A binder for the YokE-like PH domain-containing protein of Staphylococcus kloosii faces a mixed surface, where leucines and aromatic rings lie among lysines, arginine and aspartate. It has to cover the greasy parts without stranding a charge away from water or a partner. The binder here is a nanobody of 125 residues.

Target sequence: MSYYKNDFNVLTTKLGENIEILFSSKGTFNCDGNDRNGSYFFSKTHLYFIRGKDNFAYRIPFKDILSIDRHKKTLSDYLLITYGKNKTAKIVIYNSETLEIINYLINIVNSVENQKSL

Starting nanobody: QVQLQESGGGLVQAGGSLRLSCAASGHTSSIVAMGWFRQAPGKEREFVGAINLIVGKTSYADSVKDRFTISRDNAKNTVYLEMNNLKPEDTAVYYCAADAFLGLNSDRYGGYDYWGQGTQVTVSS

Structure prediction before any mutation:
């Protein structure tokens, strides 16, 4: 199990339907200076981060991600994403498949940026 | 499963003030973000402001930042847009929006899950 079971139920309840999740993992999310432990869910179109115990639910469409920068650190790698207008978030993903998730995100961002330049 | 109803629109003289209300009903406990948008005739819909209902943080478009204020009444599931020093350029249909997720929707972009029908604001010179 790579995520908190309650957080998946929170996600599907908020969406009002089942959704195909390509990847899921525990991790931390920081969009506002506060690190939050919770669960990541990646669909074909969105990154979701859920921390159900705080009613914290965050959604970033891949089409609005402008860049992803991987930073190697002593304790763990993290991703710094920029998205929307002047928004930045720090992403740490605990899954043992971290490289696969990172490669998926980079490919999605590259594909979307090519579409926006048109 | 969430319905939004705007009210408080109308005709106002330039320099005047108006307060819009947006009442949410249905599964309102799932909502974590609310925002205001506007659309003038022949123009694209534009962001006005938003509130993060989890921490209470607000954000505004540069064009309204010092004149408009978003507030909420936790007990009534209602968000307000207080508009001061109104200008003819503020004339538009104002829409309330809500989302079960934070993100771009609690900020400057459209993409909210739920929308109201809109309320007309007309600012005469």
């Amino acid at each position: 199990m790579s995520y908190y079971k309650n957080d998946f139920n929170v996600l599907t309840t908020k969406l009002g339907e089942n959704i195909e999740i390509l990847f899921s993992s525990k991790g931390t999310f920081n969009c506002d200076g506060n690190d939050r432990n919770g669960s990541y869910f990646f669909s074909k179109t969105h990154l979701y981060f859920i921390r159900g115990k705080d009613n914290f639910a965050y959604r970033i469409p891949f089409k609005d991600i402008l860049s992803i920068d991987r930073h190697k650190k002593t304790l763990s790698d993290y991703l710094l994403i920029t998205y929307g207008k002047n928004k930045t978030a720090k992403i740490v993903i605990y899954n043992s498949e971290t490289l696969e998730i990172i490669n998926y995100l980079i490919n999605i961002v590259n594909s979307v940026e090519n579409q926006k330049s048109l | 499963q969430v319905q939004l109803q705007e009210s408080g629109g109308g005709l106002v003289q330039a320099g005047g003030s108006l307060r819009l209300s947006c009442a949410a009903s249905g599964h309102t406990s799932s909502i974590v973000a609310m925002g205001w948008f506007r659309q003038a005739p022949g123009k694209e819909r534009e962001f006005v402001g938003a509130i993060n209902l989890i921490v209470g943080k607000t954000s505004y478009a540069d064009s309204v930042k010092d004149r408009f204020t978003i507030s909420r009444d936790n007990a009534k599931n209602t968000v307000y847009l207080e508009m001061n020093n109104l200008k003819p350029e503020d004339t538009a249909v104002y829409y309330c929006a809500a989302d079960a997720f934070l993100g771009l929707n609690s900020d400057r972009y459209g993409g909210y899950d739920y929308w109201g029908q809109g309320t007309q604001v007309t600012v005469s010179s």

All structures and binding outcomes below are computed predictions, with no affinity measurement behind them. Numbering is sequential along each chain and follows no antibody scheme. Every mutation is in the nanobody, and each mutant is made from and compared with the working design, the best one so far.

## Mutant 1: Y109P

Problem: Tyr109, in the nanobody's CDR3 loop, rests against the target's Gly84 and Lys85. Could Y109P weaken the interaction?

Solution: Yes, it likely weakens it greatly, and no reliable binding pose emerges. Proline removes the aromatic surface and restricts the backbone, either of which could unsettle the loop.

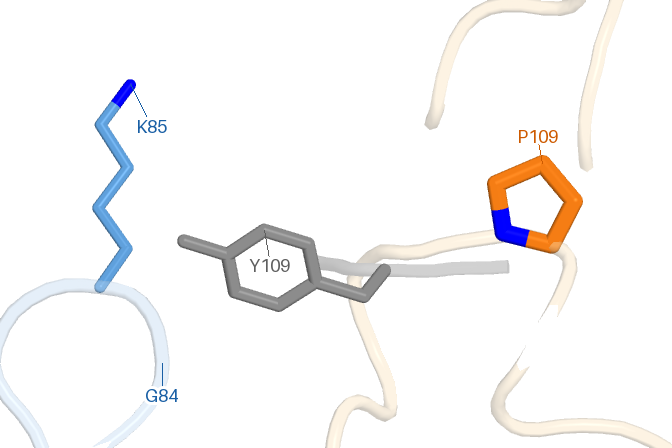
Y109P is overlaid on the earlier pose near Gly84 and Lys85, with the old side chain gray, the new one orange and target residues blue. In every panel, a dashed line is a polar contact in that particular model; only those that persist from model to model count as bonds in the text.

## Mutant 2: F101S

Problem: Phe101 in CDR3 nestles among the target's Leu11, Lys14, Leu15, Tyr48, Ala57, Tyr58 and Arg59. Describe how F101S binds compared with the working design.

Solution: It is predicted to bind far more weakly, with no dependable placement. A small, polar serine probably leaves this largely hydrophobic pocket unfilled.

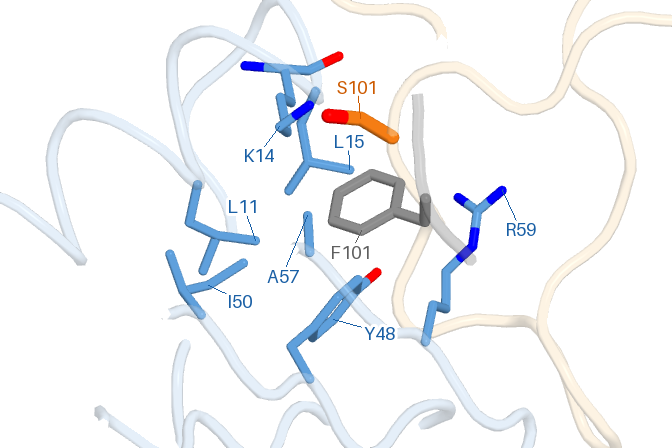
F101S is superimposed on the earlier pose among the target's Leu11, Leu15, Tyr48 and Ala57.

## Mutant 3: I54T, D99E, F101Y

Problem: Ile54 in CDR2 touches the target's Asn55. In CDR3, Asp99 forms a salt bridge with the target's Arg59, and Phe101 fills its pocket. Does combining I54T, D99E and F101Y lose affinity?

Solution: Yes, much of the predicted affinity is lost, and the pose becomes uncertain. Each mutation looks conservative, but this mutant cannot show which does the damage.

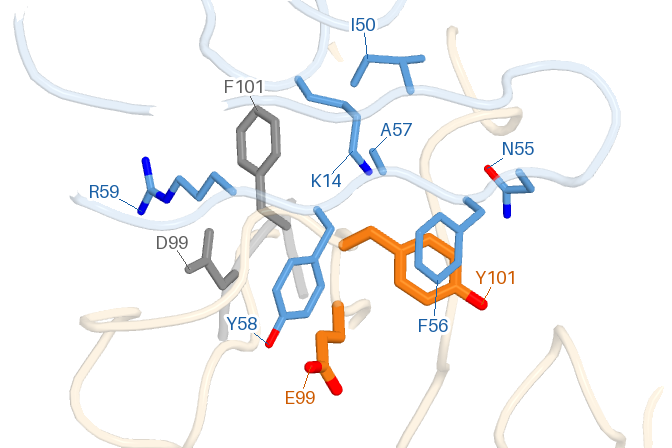
F101Y and D99E appear with the target's Lys14, Ile50, Ala57 and Arg59.

## Mutant 4: S29N

Problem: Ser29 in CDR1 only grazes the target's Asn55. Classify S29N as affinity-enhancing, affinity-reducing or neutral.

Solution: It is strongly affinity-reducing in the prediction, which gives no trustworthy complex. So faint a contact does not explain the result.

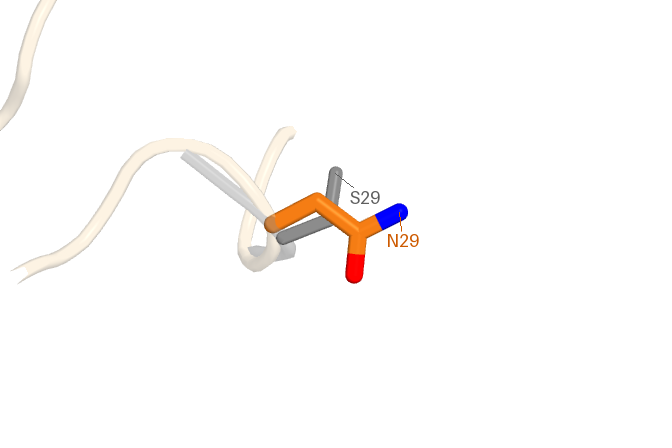
S29N is overlaid on the earlier pose, with no target residue near enough to draw.

## Mutant 5: A100V, L102R, G111Y

Problem: In CDR3, Ala100 touches the target's Lys14 and hydrogen-bonds to it through the backbone. Leu102 lies against the target's Phe56 and Tyr58, pairing its backbone with Ala57 and Arg59, while Gly111 brushes Arg59. Do A100V, L102R and G111Y together weaken the interaction?

Solution: Yes, the computed interaction weakens severely, leaving no credible pose. Arginine at 102 brings positive charge near Arg59 and is a plausible cause, though it is not tested alone.

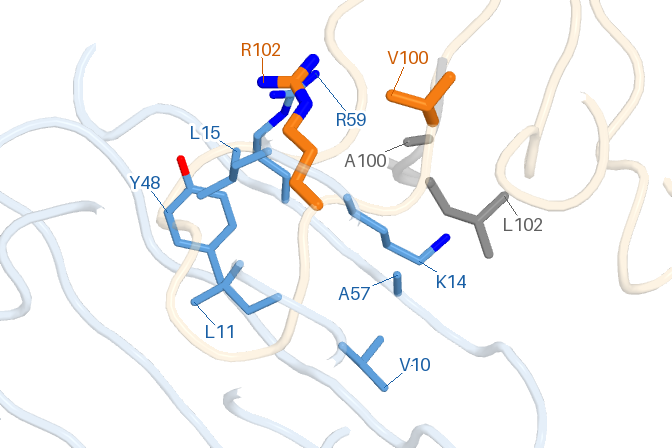
L102R and A100V are placed on the earlier pose beside the target's Lys14, Tyr48, Ala57 and Arg59.

## Mutant 6: A100V, N105L, R108Y

Problem: Ala100 contacts the target's Lys14, while Asn105 and Arg108, also in CDR3, have no lasting target partner. What is the binding outcome of A100V, N105L and R108Y?

Solution: A predicted improvement, so this becomes the working design. Val100 keeps the Lys14 contacts, Leu105 finds no steady partner, and Tyr108 lies against the target's Pro61 and Lys63.

The pose shifts. Leu102 gains packing with Ala57, Gly110 makes a backbone hydrogen bond to the target's His46, and Asp107 approaches the target's like-charged Asp64. The nanobody's Ser30, Ile54 and Leu104 let go of Lys14, Asn55 and Pro61, respectively. Trading a cation for a ring beside Lys63 makes chemical sense, but no single mutation can be credited.

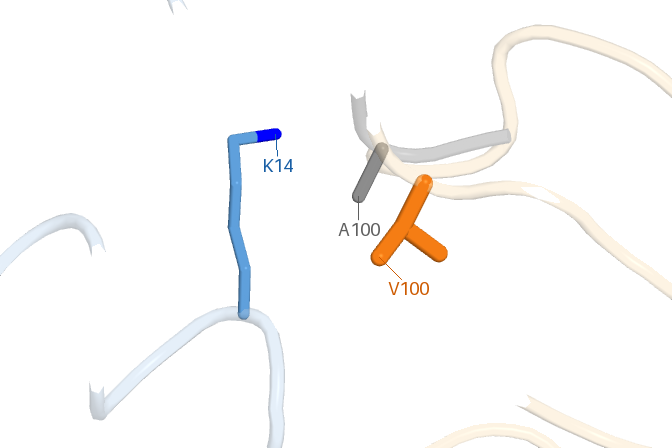
A100V is shown beside the target's Lys14.

## Mutant 7: G103P

Problem: Gly103 in CDR3 skims the target's Tyr58 and Arg59. Could G103P weaken the interaction?

Solution: Yes, it likely weakens it. Pro103 packs against Tyr58, but Leu102 loses the target's Ala57, and Leu104 loses Asp64 and Tyr83. The loop may need glycine's small size or flexibility to seat both neighbors.

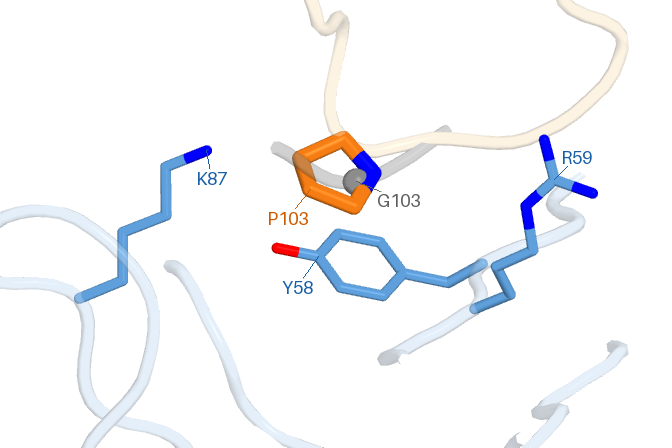
G103P is shown with the target's Tyr58, Arg59 and Lys87.

## Mutant 8: L102F

Problem: Leu102 covers the target strand at Phe56, Ala57 and Tyr58, with backbone hydrogen bonds to Ala57 and Arg59. Describe how L102F binds compared with the working design.

Solution: It is expected to bind much more weakly, and its position is poorly defined. Although the neighbors are aromatic, a rigid ring may not fit while the backbones stay paired.

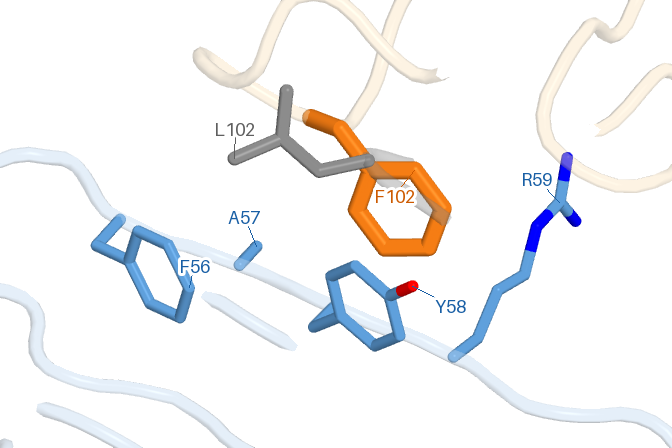
L102F appears with the target's Phe56, Ala57, Tyr58 and Arg59.

## Mutant 9: D99M

Problem: Asp99 pairs its negative charge with the target's Arg59. Does D99M lose affinity?

Solution: Yes, predicted affinity falls. Met99 makes no stable contact and the pose moves, separating Leu102 from the target's Ala57 and Tyr108 from Lys63. Asp107 also leaves Asp64, but that relief apparently cannot offset the missing salt bridge and packing.

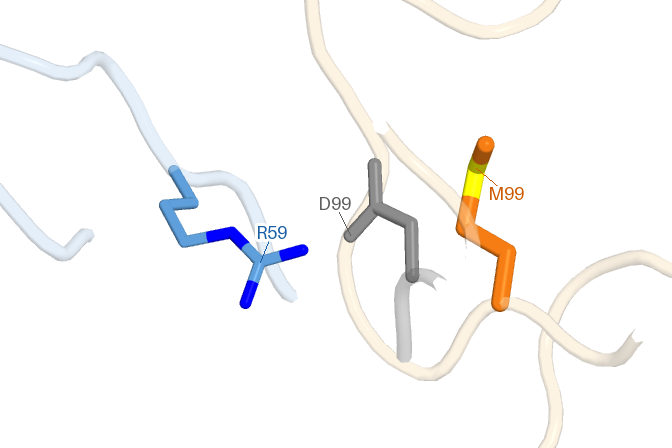
D99M is shown with the target's Arg59.

## Mutant 10: L102W

Problem: Leu102 sits against the target's Phe56, Ala57 and Tyr58. Classify L102W as affinity-enhancing, affinity-reducing or neutral.

Solution: It is predicted to be sharply affinity-reducing, with no convincing pose. Together with L102F, this suggests that leucine's size and shape matter more here than added hydrophobic area.

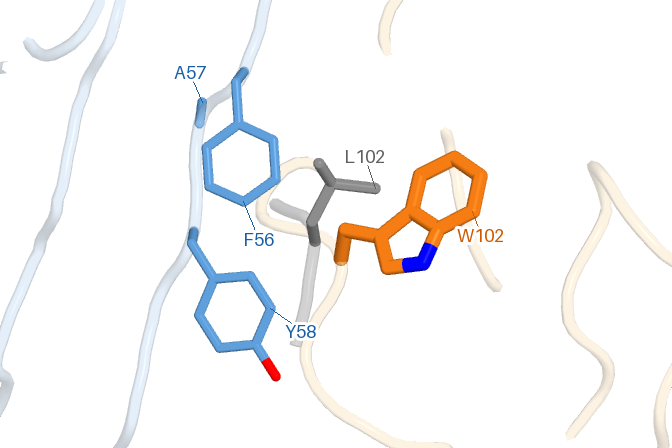
L102W is overlaid on the earlier pose by the target's Phe56, Ala57 and Tyr58.

## Mutant 11: D99K

Problem: Asp99 is a salt-bridge partner of the target's Arg59. Does D99K weaken the interaction?

Solution: Yes, the modelled interaction weakens drastically, and no arrangement is reliable. Lysine probably turns attraction into repulsion, which would explain a larger penalty than neutral methionine incurs.

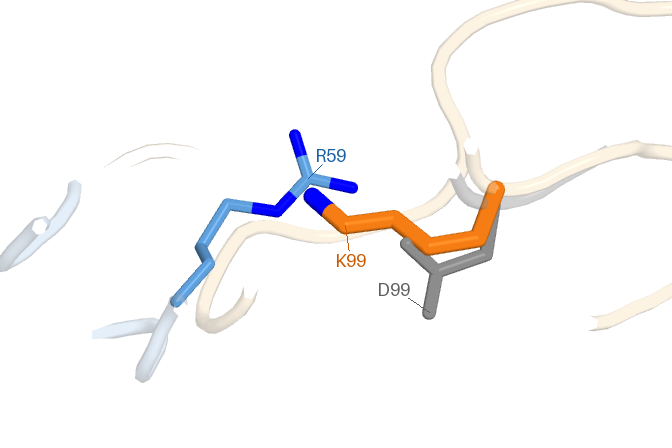
D99K is superimposed on the earlier pose next to the target's Arg59.

## Mutant 12: G103L

Problem: Gly103 makes only glancing contact with the target's Tyr58 and Arg59. What is the binding outcome of G103L?

Solution: A large predicted reduction, without a well-defined complex. As with proline, the loop appears to accommodate a side chain poorly here, so light contact need not mean spare room.

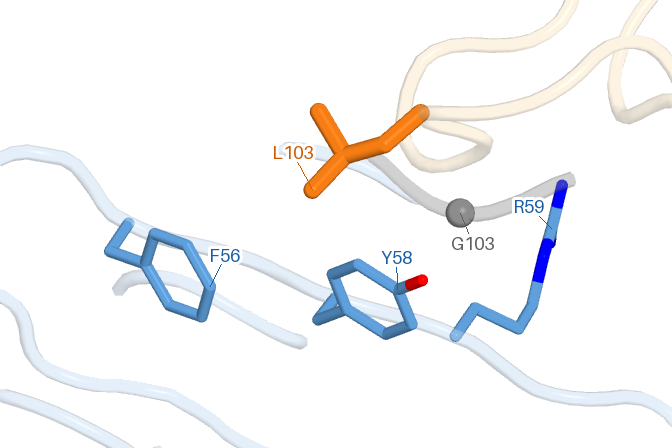
G103L is placed on the earlier pose near the target's Phe56, Tyr58 and Arg59.

## Mutant 13: M34T, G110R, G111A

Problem: Met34 in CDR1 has no persistent target contact. In CDR3, the backbones of Gly110 and Gly111 hydrogen-bond to the target's His46 and Arg59, respectively. Could M34T, G110R and G111A together weaken the interaction?

Solution: Yes, they likely weaken it greatly, and the docking is uncertain. Replacing both glycines may distort the loop, and arginine adds charge near basic target residues. Met34 could also matter to the nanobody's fold, so the causes cannot be separated.

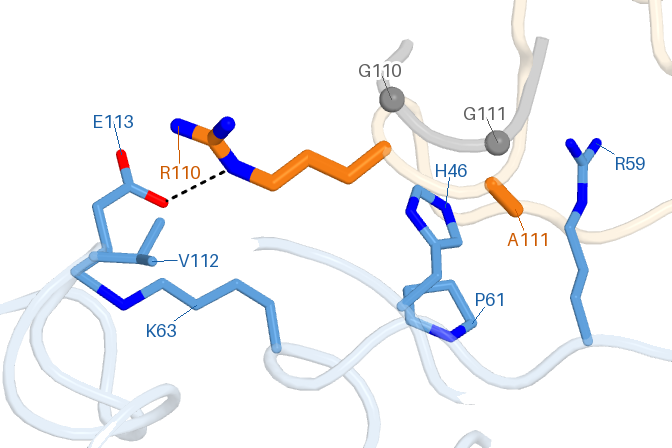
G110R and G111A appear with the target's His46, Arg59, Pro61 and Lys63.

## Mutant 14: D99E

Problem: Asp99 reaches the target's Arg59 with a short acidic side chain. Describe how D99E binds compared with the working design.

Solution: It is predicted to bind far more weakly, with no secure pose. The charge is unchanged, so the extra methylene probably misplaces the carboxylate or disturbs the loop. Methionine's milder penalty shows that length alone is not the explanation.

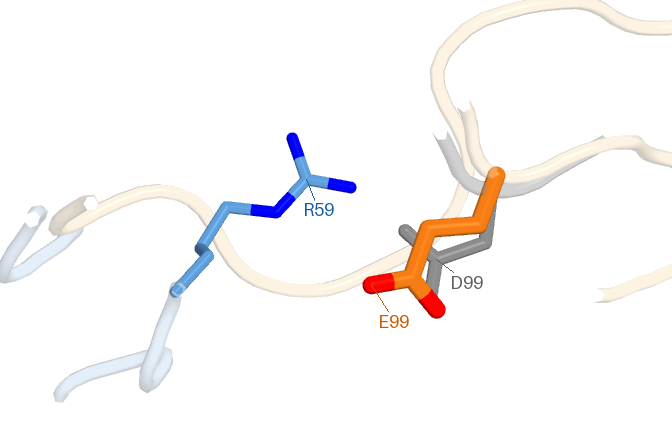
D99E is overlaid on the earlier pose beside the target's Arg59.

## Mutant 15: V55D

Problem: Val55 in the nanobody's CDR2 has no sustained contact with the target. Does V55D lose affinity?

Solution: No, it gains predicted affinity and becomes the working design. Asp55 has no steady partner either. Elsewhere, Asp107 moves away from the target's Asp64, and Tyr108 loses contact with Pro61. Reduced repulsion might help, but the contacts do not clearly explain the gain.

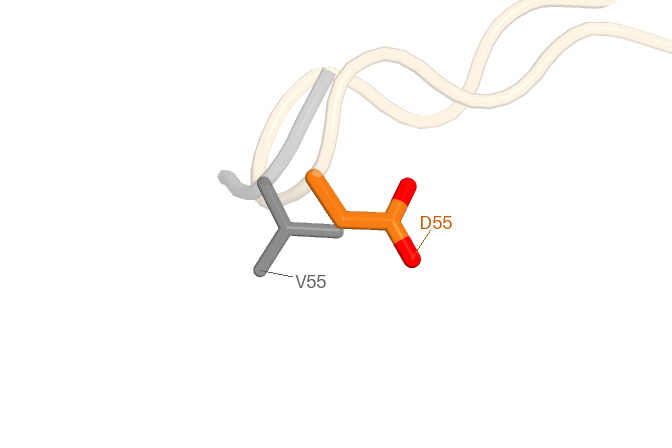
V55D is shown, with no target residue close enough to draw.

## Mutant 16: G111Y

Problem: Gly111 hydrogen-bonds through its backbone to the target's Arg59. Classify G111Y as affinity-enhancing, affinity-reducing or neutral.

Solution: It is computed to be affinity-reducing. Tyr111 keeps the hydrogen bond and adds packing against the target's His46, Pro61 and Lys63, so the contacts do not account for the loss. Strain in a backbone suited to glycine is one possibility.

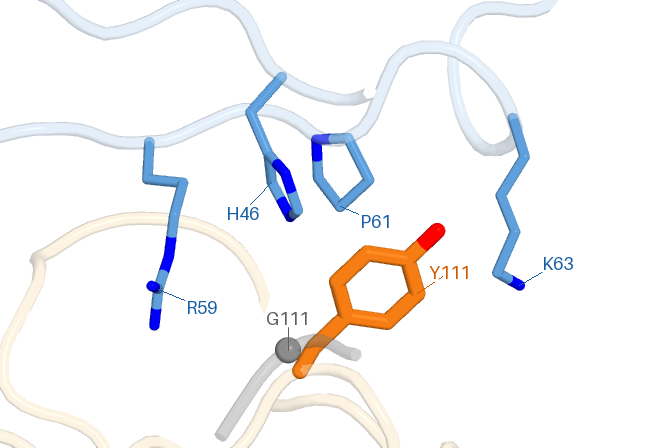
G111Y appears with the target's His46, Arg59, Pro61 and Lys63.

## Mutant 17: F101Y

Problem: Phe101 is now surrounded by the target's Leu11, Lys14, Leu15, Tyr48, Ala57 and Arg59. Does F101Y weaken the interaction?

Solution: Yes, the predicted interaction is far weaker, and no pose can be trusted. The added hydroxyl may crowd the pocket or be buried without a partner. With F101S, this points to a need for a ring that stays nonpolar.

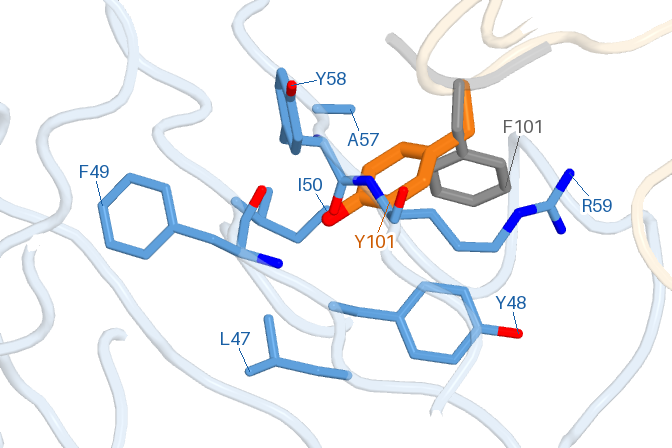
F101Y is superimposed on the earlier pose near the target's Tyr48, Ile50, Ala57 and Arg59.

## Mutant 18: L104E

Problem: Leu104 in CDR3 touches the target's Asp64, Tyr83, Gly84 and Lys87. What is the binding outcome of L104E?

Solution: A predicted improvement, and the mutation is kept. Glu104 retains packing with Tyr83 and Lys87. The nanobody's Ser106 gains a hydrogen bond to Asp64 and Tyr108 regains Pro61, although Asp107 again lies near Asp64. Glutamate may suit this polar edge because its carbon chain can pack while its charge sits near lysine, though no salt bridge is seen.

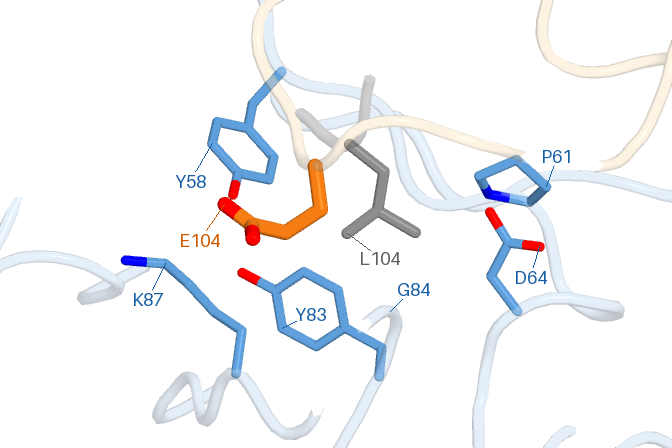
L104E is shown with the target's Asp64, Tyr83, Gly84 and Lys87.

## What the target wants

The best design overall carries V55D, A100V, L104E, N105L and R108Y. It is predicted to bind far better than the starting nanobody, with a confidently modelled interface.

Final nanobody: QVQLQESGGGLVQAGGSLRLSCAASGHTSSIVAMGWFRQAPGKEREFVGAINLIDGKTSYADSVKDRFTISRDNAKNTVYLEMNNLKPEDTAVYYCAADVFLGELSDYYGGYDYWGQGTQVTVSS

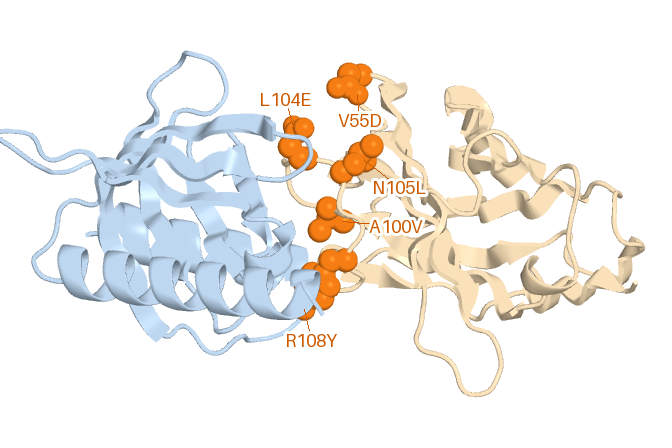
The final complex shows the target in pale blue, the nanobody in pale orange and the side chains that differ from the start as orange spheres.

The predictions favor an interface carried by CDR3. At its center, Phe101 supplies a nonpolar ring to the pocket around the target's Leu11, Leu15 and Tyr48, while Leu102 covers the Phe56 to Tyr58 stretch and pairs with the strand's backbone. The target's Arg59 takes salt bridges from Asp99 and Asp113, and aspartate outperforms every alternative tried at 99. Glycine is favored at 103 and 111, and Gly110 adds a backbone bond to the target's His46.

The edges accept more variety. Val100 and the hydrogen-bonding Tyr114 meet the target's Lys14, Tyr108 covers Pro61 and Lys63, and Ser106 bonds to Asp64. Acidic side chains are favored at 104, beside the target's Lys87, and at 55, away from direct contact.

The predictions argue against hydroxyl-bearing residues at 101, aromatic rings at 102, a longer acid or a neutral or positive replacement at 99, and added bulk at 103 or 111. Y109P and S29N also fare badly in the starting design, so even peripheral positions call for care.